The starting design is an antibody Fv that sits against a cytochrome b5 heme-binding domain-containing protein from a eukaryote. Residues are numbered sequentially along each chain.

Target: MADKLISAAEVAKHTTAESCWVTLYGKVYDITEFLPSHPGGSKIILQLAGADATEEYDPIHPPGTLEENLKPEALLGSIDPATVEEEAPQKEETKVQSSK

Starting design: VH: QVQLVQSGAEVKKPGASVKVSCKASGYTATFDQTSWVRQAPGQGIEWMGWIYLNIGATNYAQKVQGRVTMTTDRSTSTAYMDLRSLRSDDTAVYYCARYLSFLIRPSRRFKRELVWGQGTTVTVSS VL: DVVMTQSPLSLPVTLGQPASISCRSSQSLRRYDAPARLNWFQQRPGQSPRRLIYKASYRASGVPDRFSGSGSGTDFTLKISRVEAEDVGFYYCMQSLYLPYTFGGGTKVEIK

The structures here are modeled, and every verdict on binding is a prediction drawn from them, with nothing measured.

VH's CDR-H3 lies across the target's stretch from Leu48 to Glu56, while CDR-H1 and CDR-H2 rest on target Ile44, Glu56 and Ile60. The target surface is acidic: VH Arg112 forms a salt bridge with its Glu56, VL Arg37 and Lys55 with Glu55, and VL Arg31 and Arg37 with Asp58. Further out, VH Arg109 and VL Tyr58 reach the target loop that includes Glu85 through Pro89.

After VH T30V and Y52F, the first candidate is predicted to bind tighter, and it becomes the current lead. In CDR-H2, Tyr52 touches target Ile60, whereas Phe52 lies against both Pro59 and Ile60. Dropping the hydroxyl plausibly suits this nonpolar patch. In CDR-H1, Val30 only grazes target Ile44 and Gln47, although the two mutations arrive together and neither can claim the gain alone.

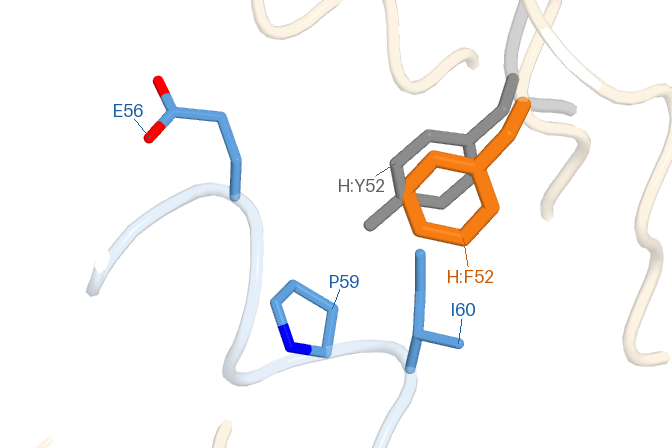
VH Y52F beside target Glu56, Pro59 and Ile60, with the old side chain gray, the new one orange and target residues blue. Here and below, any dashes link polar atoms that lie close in one sampled model; only those that persist from model to model count as bonds in the text.

Applied to the current lead, VH Y99T with R109P is predicted to be detrimental to binding. Both sit in CDR-H3. Thr99 gives up the tyrosine's contact with target Glu55, and Pro109 cannot keep the arginine's salt bridge to Glu85. Proline also restricts the backbone, which may explain why neighboring VH Arg108 leaves target Thr15. Both mutations are dropped.

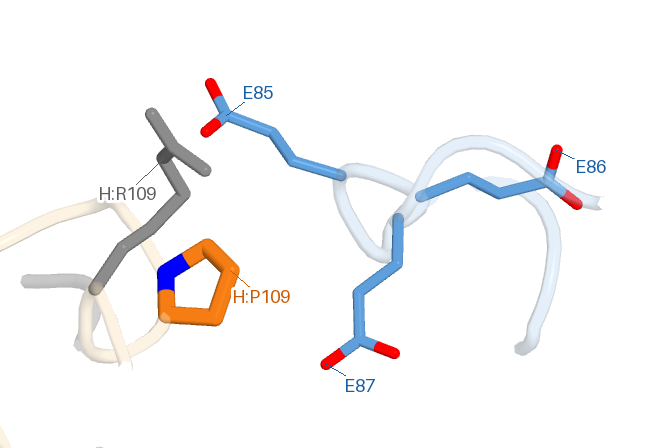
VH R109P with target Glu85, Glu86 and Glu87.

Should VL Y101R be adopted, the target is expected to be held about equally tightly. Tyrosine and arginine alike just brush target Pro59 from this CDR-L3 position. A positive charge seems to offer little without an acidic partner, so the current lead stands.

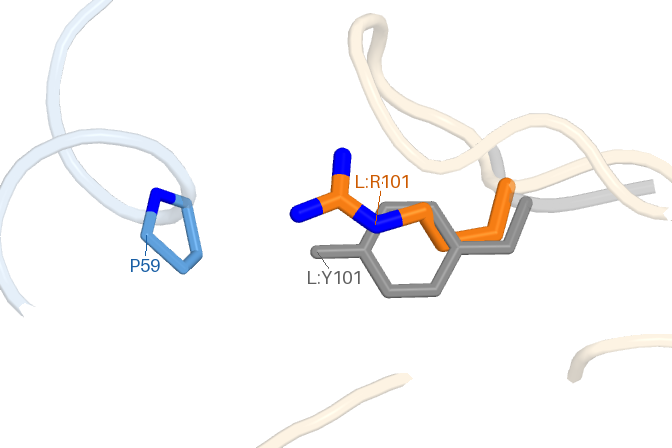
VL Y101R near target Pro59.

Computed for VH S107T with VL Y58H: essentially unaltered binding. Neither serine nor threonine at this CDR-H3 position holds a lasting contact. In CDR-L2, His58 loses the hydrogen bond that Tyr58 makes to the backbone of target Glu92 in the current lead, suggesting that this peripheral bond is worth little. Neither mutation is kept.

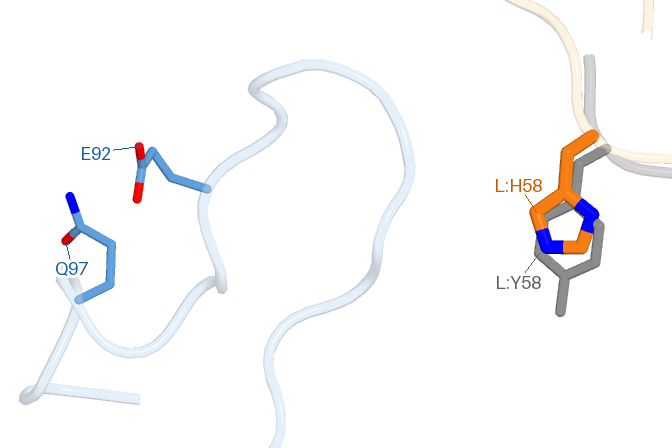
VL Y58H with target Glu92 and Gln97.

Looking at VH R112Y with VL R59Q, the predicted verdict is strongly unfavorable, and the pair is discarded. The model finds no reliable placement for this candidate, so only the old contacts can guide us. VH Arg112, in CDR-H3, hydrogen-bonds to the backbone of target Asp52, lies against Glu55 and pairs with Glu56, while VL Arg59 merely skims Gln97 and Ser98. Replacing the well-connected Arg112 with an uncharged ring is the likelier cause.

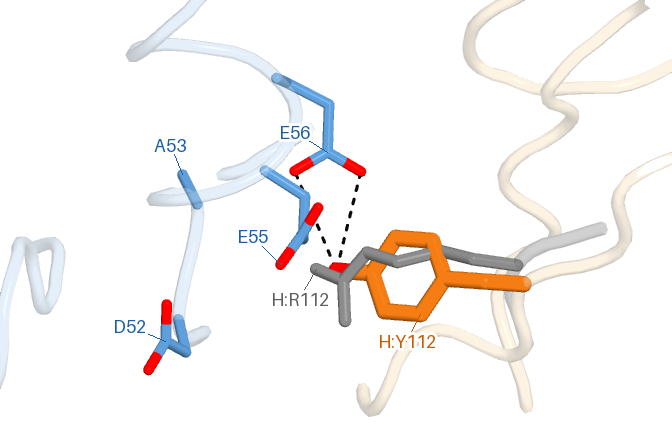
VH R112Y with target Asp52, Ala53, Glu55 and Glu56.

The model says VH V30Y with VL R59L weakens the interface, so the current lead stays. VH Tyr30 presses on target Gln47, which valine only grazes, and VL Leu59 loses arginine's faint touch on the target's tail. The whole binder shifts, bringing VH Ile55 onto target Ile44. The bulky ring may force that move, but the contacts do not settle it.

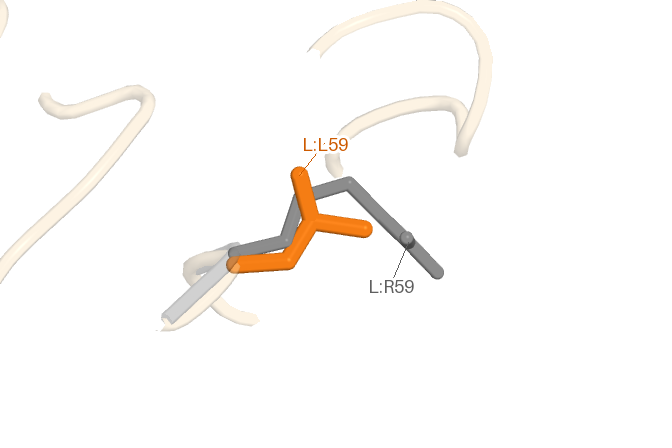
VL R59L, with the old binder laid onto the new pose and no target residue close enough to draw.

After VH F110L, the binder is predicted to bind tighter, and this candidate becomes the current lead. Because the mutation comes alone, the credit is its own. Leucine rests on target Leu48 and Ala51 just as phenylalanine does, so the list of partners does not explain the gain. Perhaps a smaller, more flexible hydrophobic side chain lets CDR-H3 settle better. Elsewhere, VL Tyr54 gains contact with target Glu87.

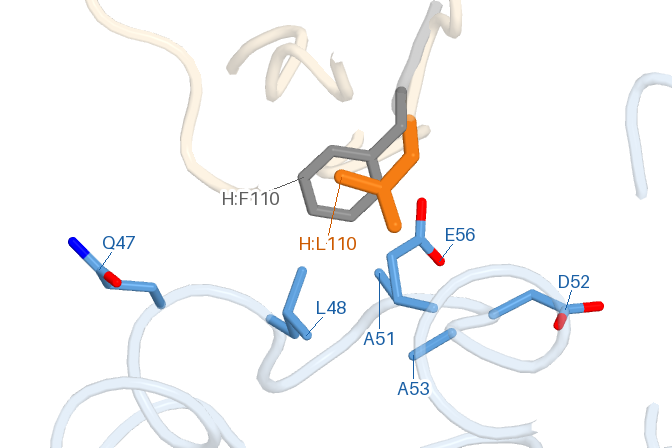
VH F110L among target Gln47, Leu48, Ala51 and Ala53.

Applied to this binder, VH R109N with VL Y32M is predicted to be neutral, and neither is kept. VH Asn109 replaces the salt bridge to target Glu85 with a hydrogen bond, which suggests that a polar contact can do without the charge here. In CDR-L1, Met32 gives up only a glancing touch on target Pro63.

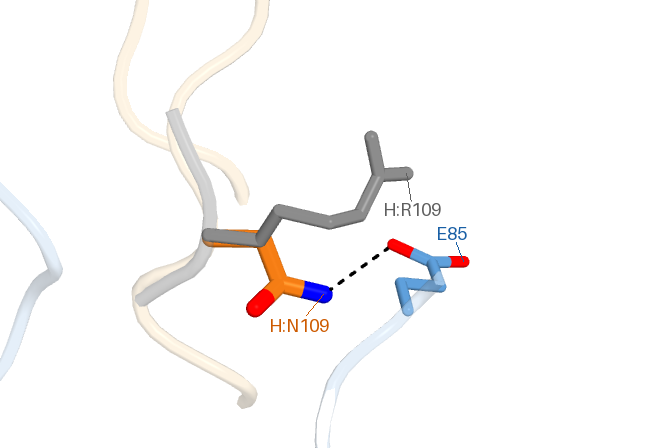
VH R109N beside target Glu85.

Should VH L103F and VL S57N be adopted, the predicted hold on the target stays much the same. In CDR-H3, Phe103 lies against target Gln47 and Ala51, where leucine hardly reaches Gln47, yet the added contact brings no net gain. In CDR-L2, Asn57 keeps serine's hydrogen bond to target Gln90, as expected for a bond between backbones. The current lead is unchanged.

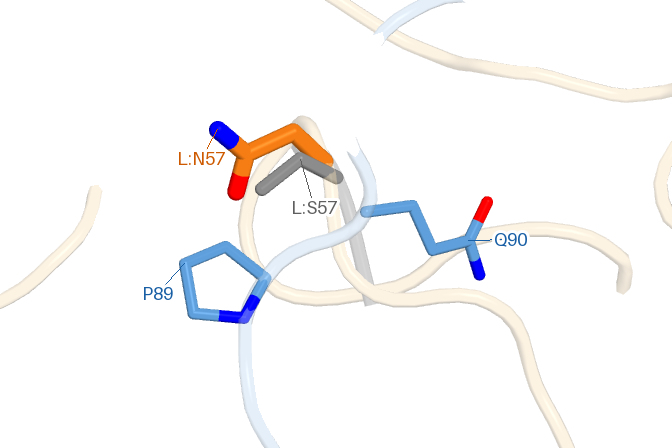
VL S57N with target Pro89 and Gln90.

Computed for VH F52Y with Y99K: about the same binding, so both are set aside. Restoring Tyr52 gives up target Pro59. Lys99 forms a salt bridge with target Glu55, which Tyr99 now hardly touches, but VL Arg37 loses its own bridge to that glutamate. Gains and losses may simply cancel.

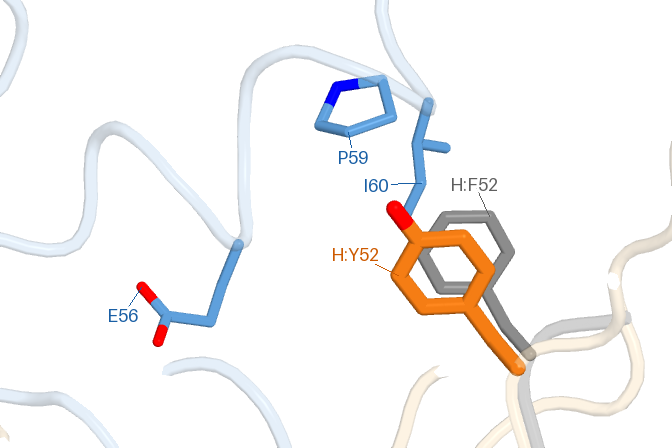
VH F52Y with target Glu56, Pro59 and Ile60.

Looking at VH F31V with L110F, the predicted verdict is unfavorable, and the current lead stays. In CDR-H1, Val31 keeps phenylalanine's contact with target Glu56 and adds Leu48. Phe110 touches the same Leu48 and Ala51 as leucine does. Since it reverses a mutation that helps on its own, it is the more probable source of the loss.

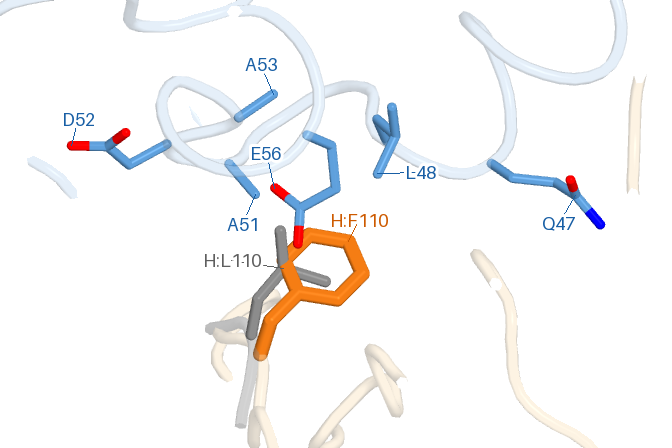
VH L110F among target Gln47, Leu48, Ala51 and Ala53.

The model says VH F31V with Y99R strengthens the interface, making this candidate the current lead. Val31 again reaches target Leu48 and Glu56, now with VH Leu110 in place. Arg99 both lies along target Glu55 and forms a salt bridge with it. VH Arg112 gains a bridge to Glu55 too, while VL Arg37 loses one. Arginine's broad, charged end plausibly suits this acidic helix, though Val31 may share the credit.

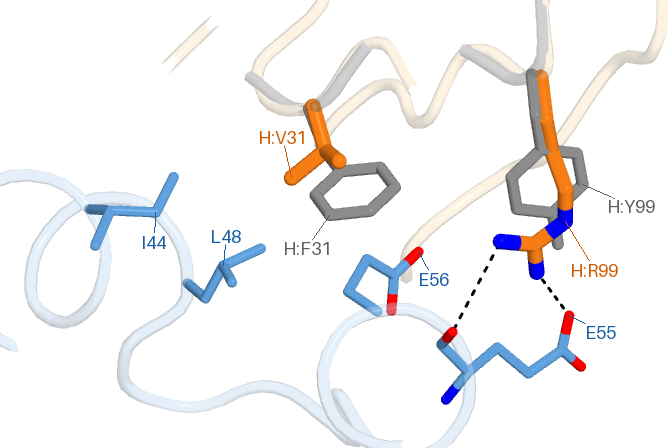
VH F31V and Y99R with target Ile44, Leu48, Glu55 and Glu56.

After VH I55N and L103Y, the binder is predicted to bind far more loosely, and both are rejected. In CDR-H2, Asn55 trades light contact with target Ile44 and Ile60 for a hydrogen bond to the backbone of Gly40. Tyr103 bonds to the backbone of target Gln47. Meanwhile, VH Arg108 loses target Ala12, Leu110 loses Ala51, and Arg112 loses its Glu55 bridge. New hydrogen bonds must repay the cost of displacing water, and these apparently cannot offset the disturbance to CDR-H3.

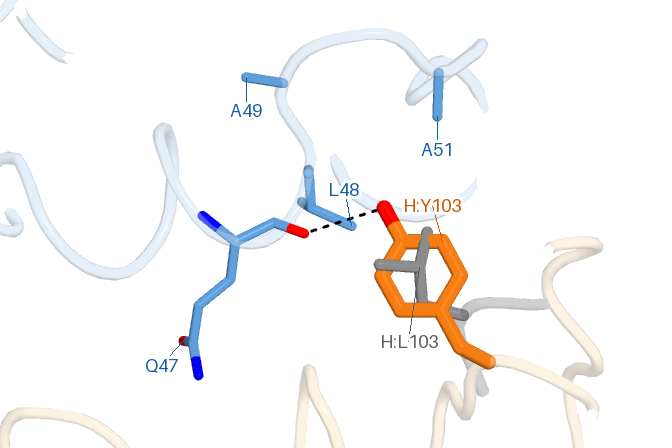
VH L103Y with target Gln47, Leu48, Ala49 and Ala51.

Applied to the current lead, VH S101N with R108Q is predicted to be severely detrimental, and no trustworthy pose emerges. In the current lead, Ser101 hydrogen-bonds to target Glu56. Arg108 lies against target Ala12, Thr15 and Gly50 and bonds to the backbone of Gln47 and Ala49. Asparagine may crowd the first site, or glutamine may be too short for the second. Both original CDR-H3 residues stay.

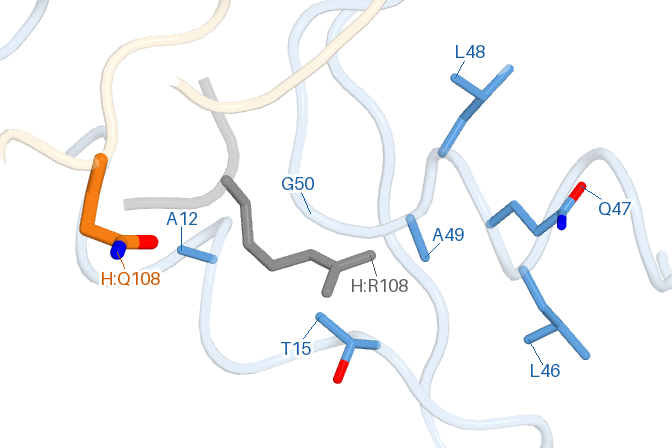
VH R108Q laid onto the earlier design's pose, with target Ala12, Thr15, Gln47, Ala49 and Gly50.

Should VL R31Y and P35K be adopted, the target is expected to be held more tightly, so this candidate becomes the current lead. In CDR-L1, Tyr31 exchanges arginine's salt bridge with target Asp58 for a hydrogen bond and close packing. Lys35 pairs with target Glu86, where proline has no lasting contact. The gain comes despite lost bridges from VL Arg37 to Asp58 and VH Arg112 to Glu55. Reaching a fresh acidic partner may matter more than adding charge around one already served.

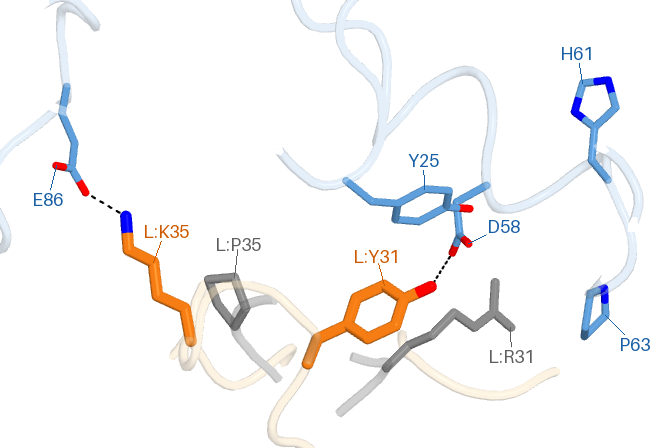
VL R31Y and P35K with target Tyr25, Asp58, His61, Pro63 and Glu86.

Computed for VH F52K with VL S57L: much weaker binding, and neither is kept. VL Leu57 preserves the backbone bond to target Gln90. VH Lys52, however, scarcely meets target Pro59 and Ile60, and VH Asn54 comes away from Ile44. The likely fault is swapping a ring for a charge on a nonpolar patch, even though the target is acidic overall.

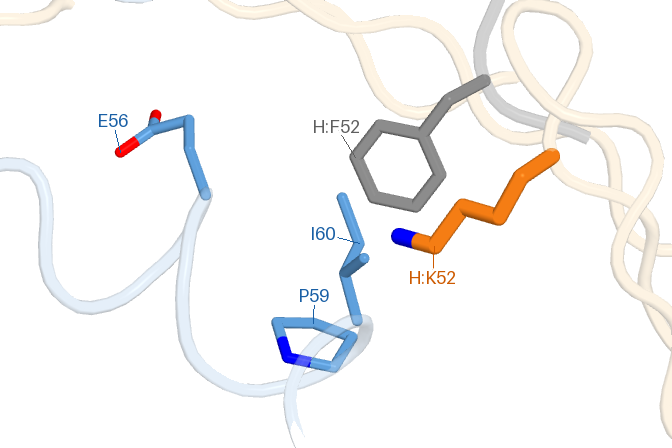
VH F52K with target Glu56, Pro59 and Ile60.

Looking at VH S107T with VL A36P, the predicted verdict is neutral, leaving the current lead in place. VH Thr107 skims target Ala12 as serine does, without the faint touch on Glu85. In CDR-L1, neither Ala36 nor Pro36 holds on to the target. Both positions seem too peripheral for these mutations to matter.

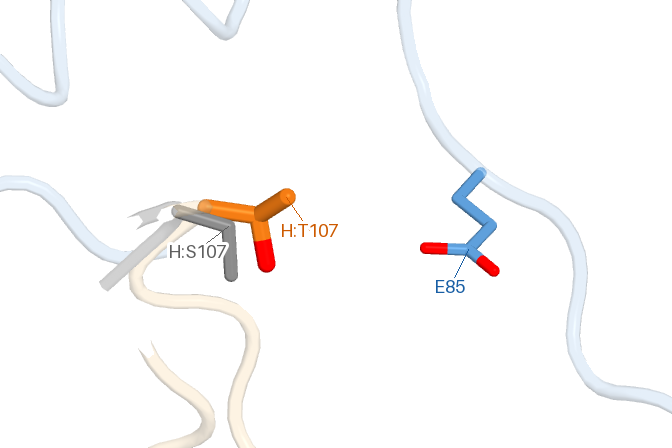
VH S107T near target Glu85.

The model says VL Y31R with Y58N weakens the interface, and both are dropped. Arg31 regains its salt bridge with target Asp58 and adds bonds to Tyr25 and the backbone of Asp58 and His61. Asn58 abandons the tyrosine's packing on target Glu87, Ala88 and Pro89, and the binder shifts. Losing that packing may be costly: the earlier, neutral Y58H removes only a backbone bond. Still, undoing Tyr31 could also contribute.

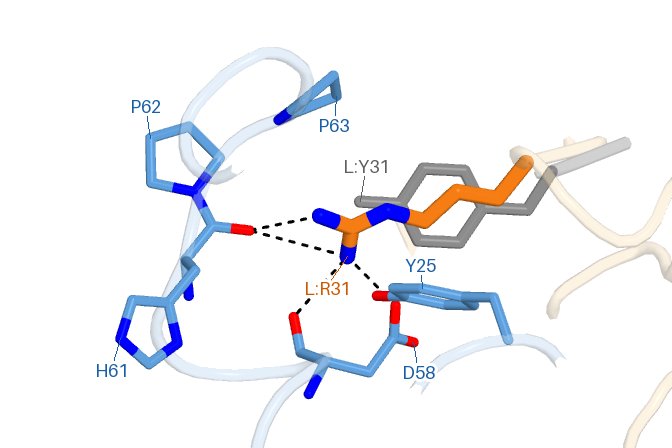
VL Y31R with target Tyr25, Asp58, His61 and Pro63, the old binder laid onto the new pose.

The best design overall is the candidate that introduces VL R31Y and P35K, and it also carries VH T30V, F31V, Y52F, Y99R and F110L. It is predicted to bind far better than the start, with a confidently modeled interface.

Final design: VH: QVQLVQSGAEVKKPGASVKVSCKASGYTAVVDQTSWVRQAPGQGIEWMGWIFLNIGATNYAQKVQGRVTMTTDRSTSTAYMDLRSLRSDDTAVYYCARRLSFLIRPSRRLKRELVWGQGTTVTVSS VL: DVVMTQSPLSLPVTLGQPASISCRSSQSLRYYDAKARLNWFQQRPGQSPRRLIYKASYRASGVPDRFSGSGSGTDFTLKISRVEAEDVGFYYCMQSLYLPYTFGGGTKVEIK

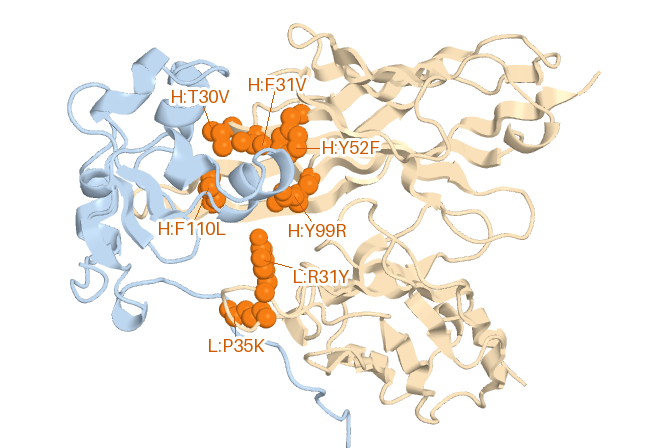
The whole final complex, with the target pale blue, the binder pale orange and side chains that differ from the start as orange spheres.

For this target, the predictions favor positive and polar side chains matched to particular partners. VH Arg99, Arg112 and Ser101 serve target Glu55 and Glu56, supported by VL Lys55, while VH Arg108 grips the backbone at Ala49. Beside these, they favor nonpolar residues of fitting size: VH Phe52 on target Pro59 and Ile60, and VH Leu110 and Val31 around Leu48. Toward the edge, the favored design places VL Tyr31 on target Asp58, VL Lys35 on Glu86, and VL Tyr58 along Glu87 through Pro89.

The predictions argue against a charge at VH 52, phenylalanine at VH 110, and disturbing the CDR-H3 network around Ser101, Arg108 and Arg112. They also counsel caution with tyrosine at VH 30, proline at VH 109, and polar replacements at VH 55 and 103. Most of these lessons rest on paired mutations, so they are inferences, and only the preference for leucine at VH 110 is shown by a mutation made alone.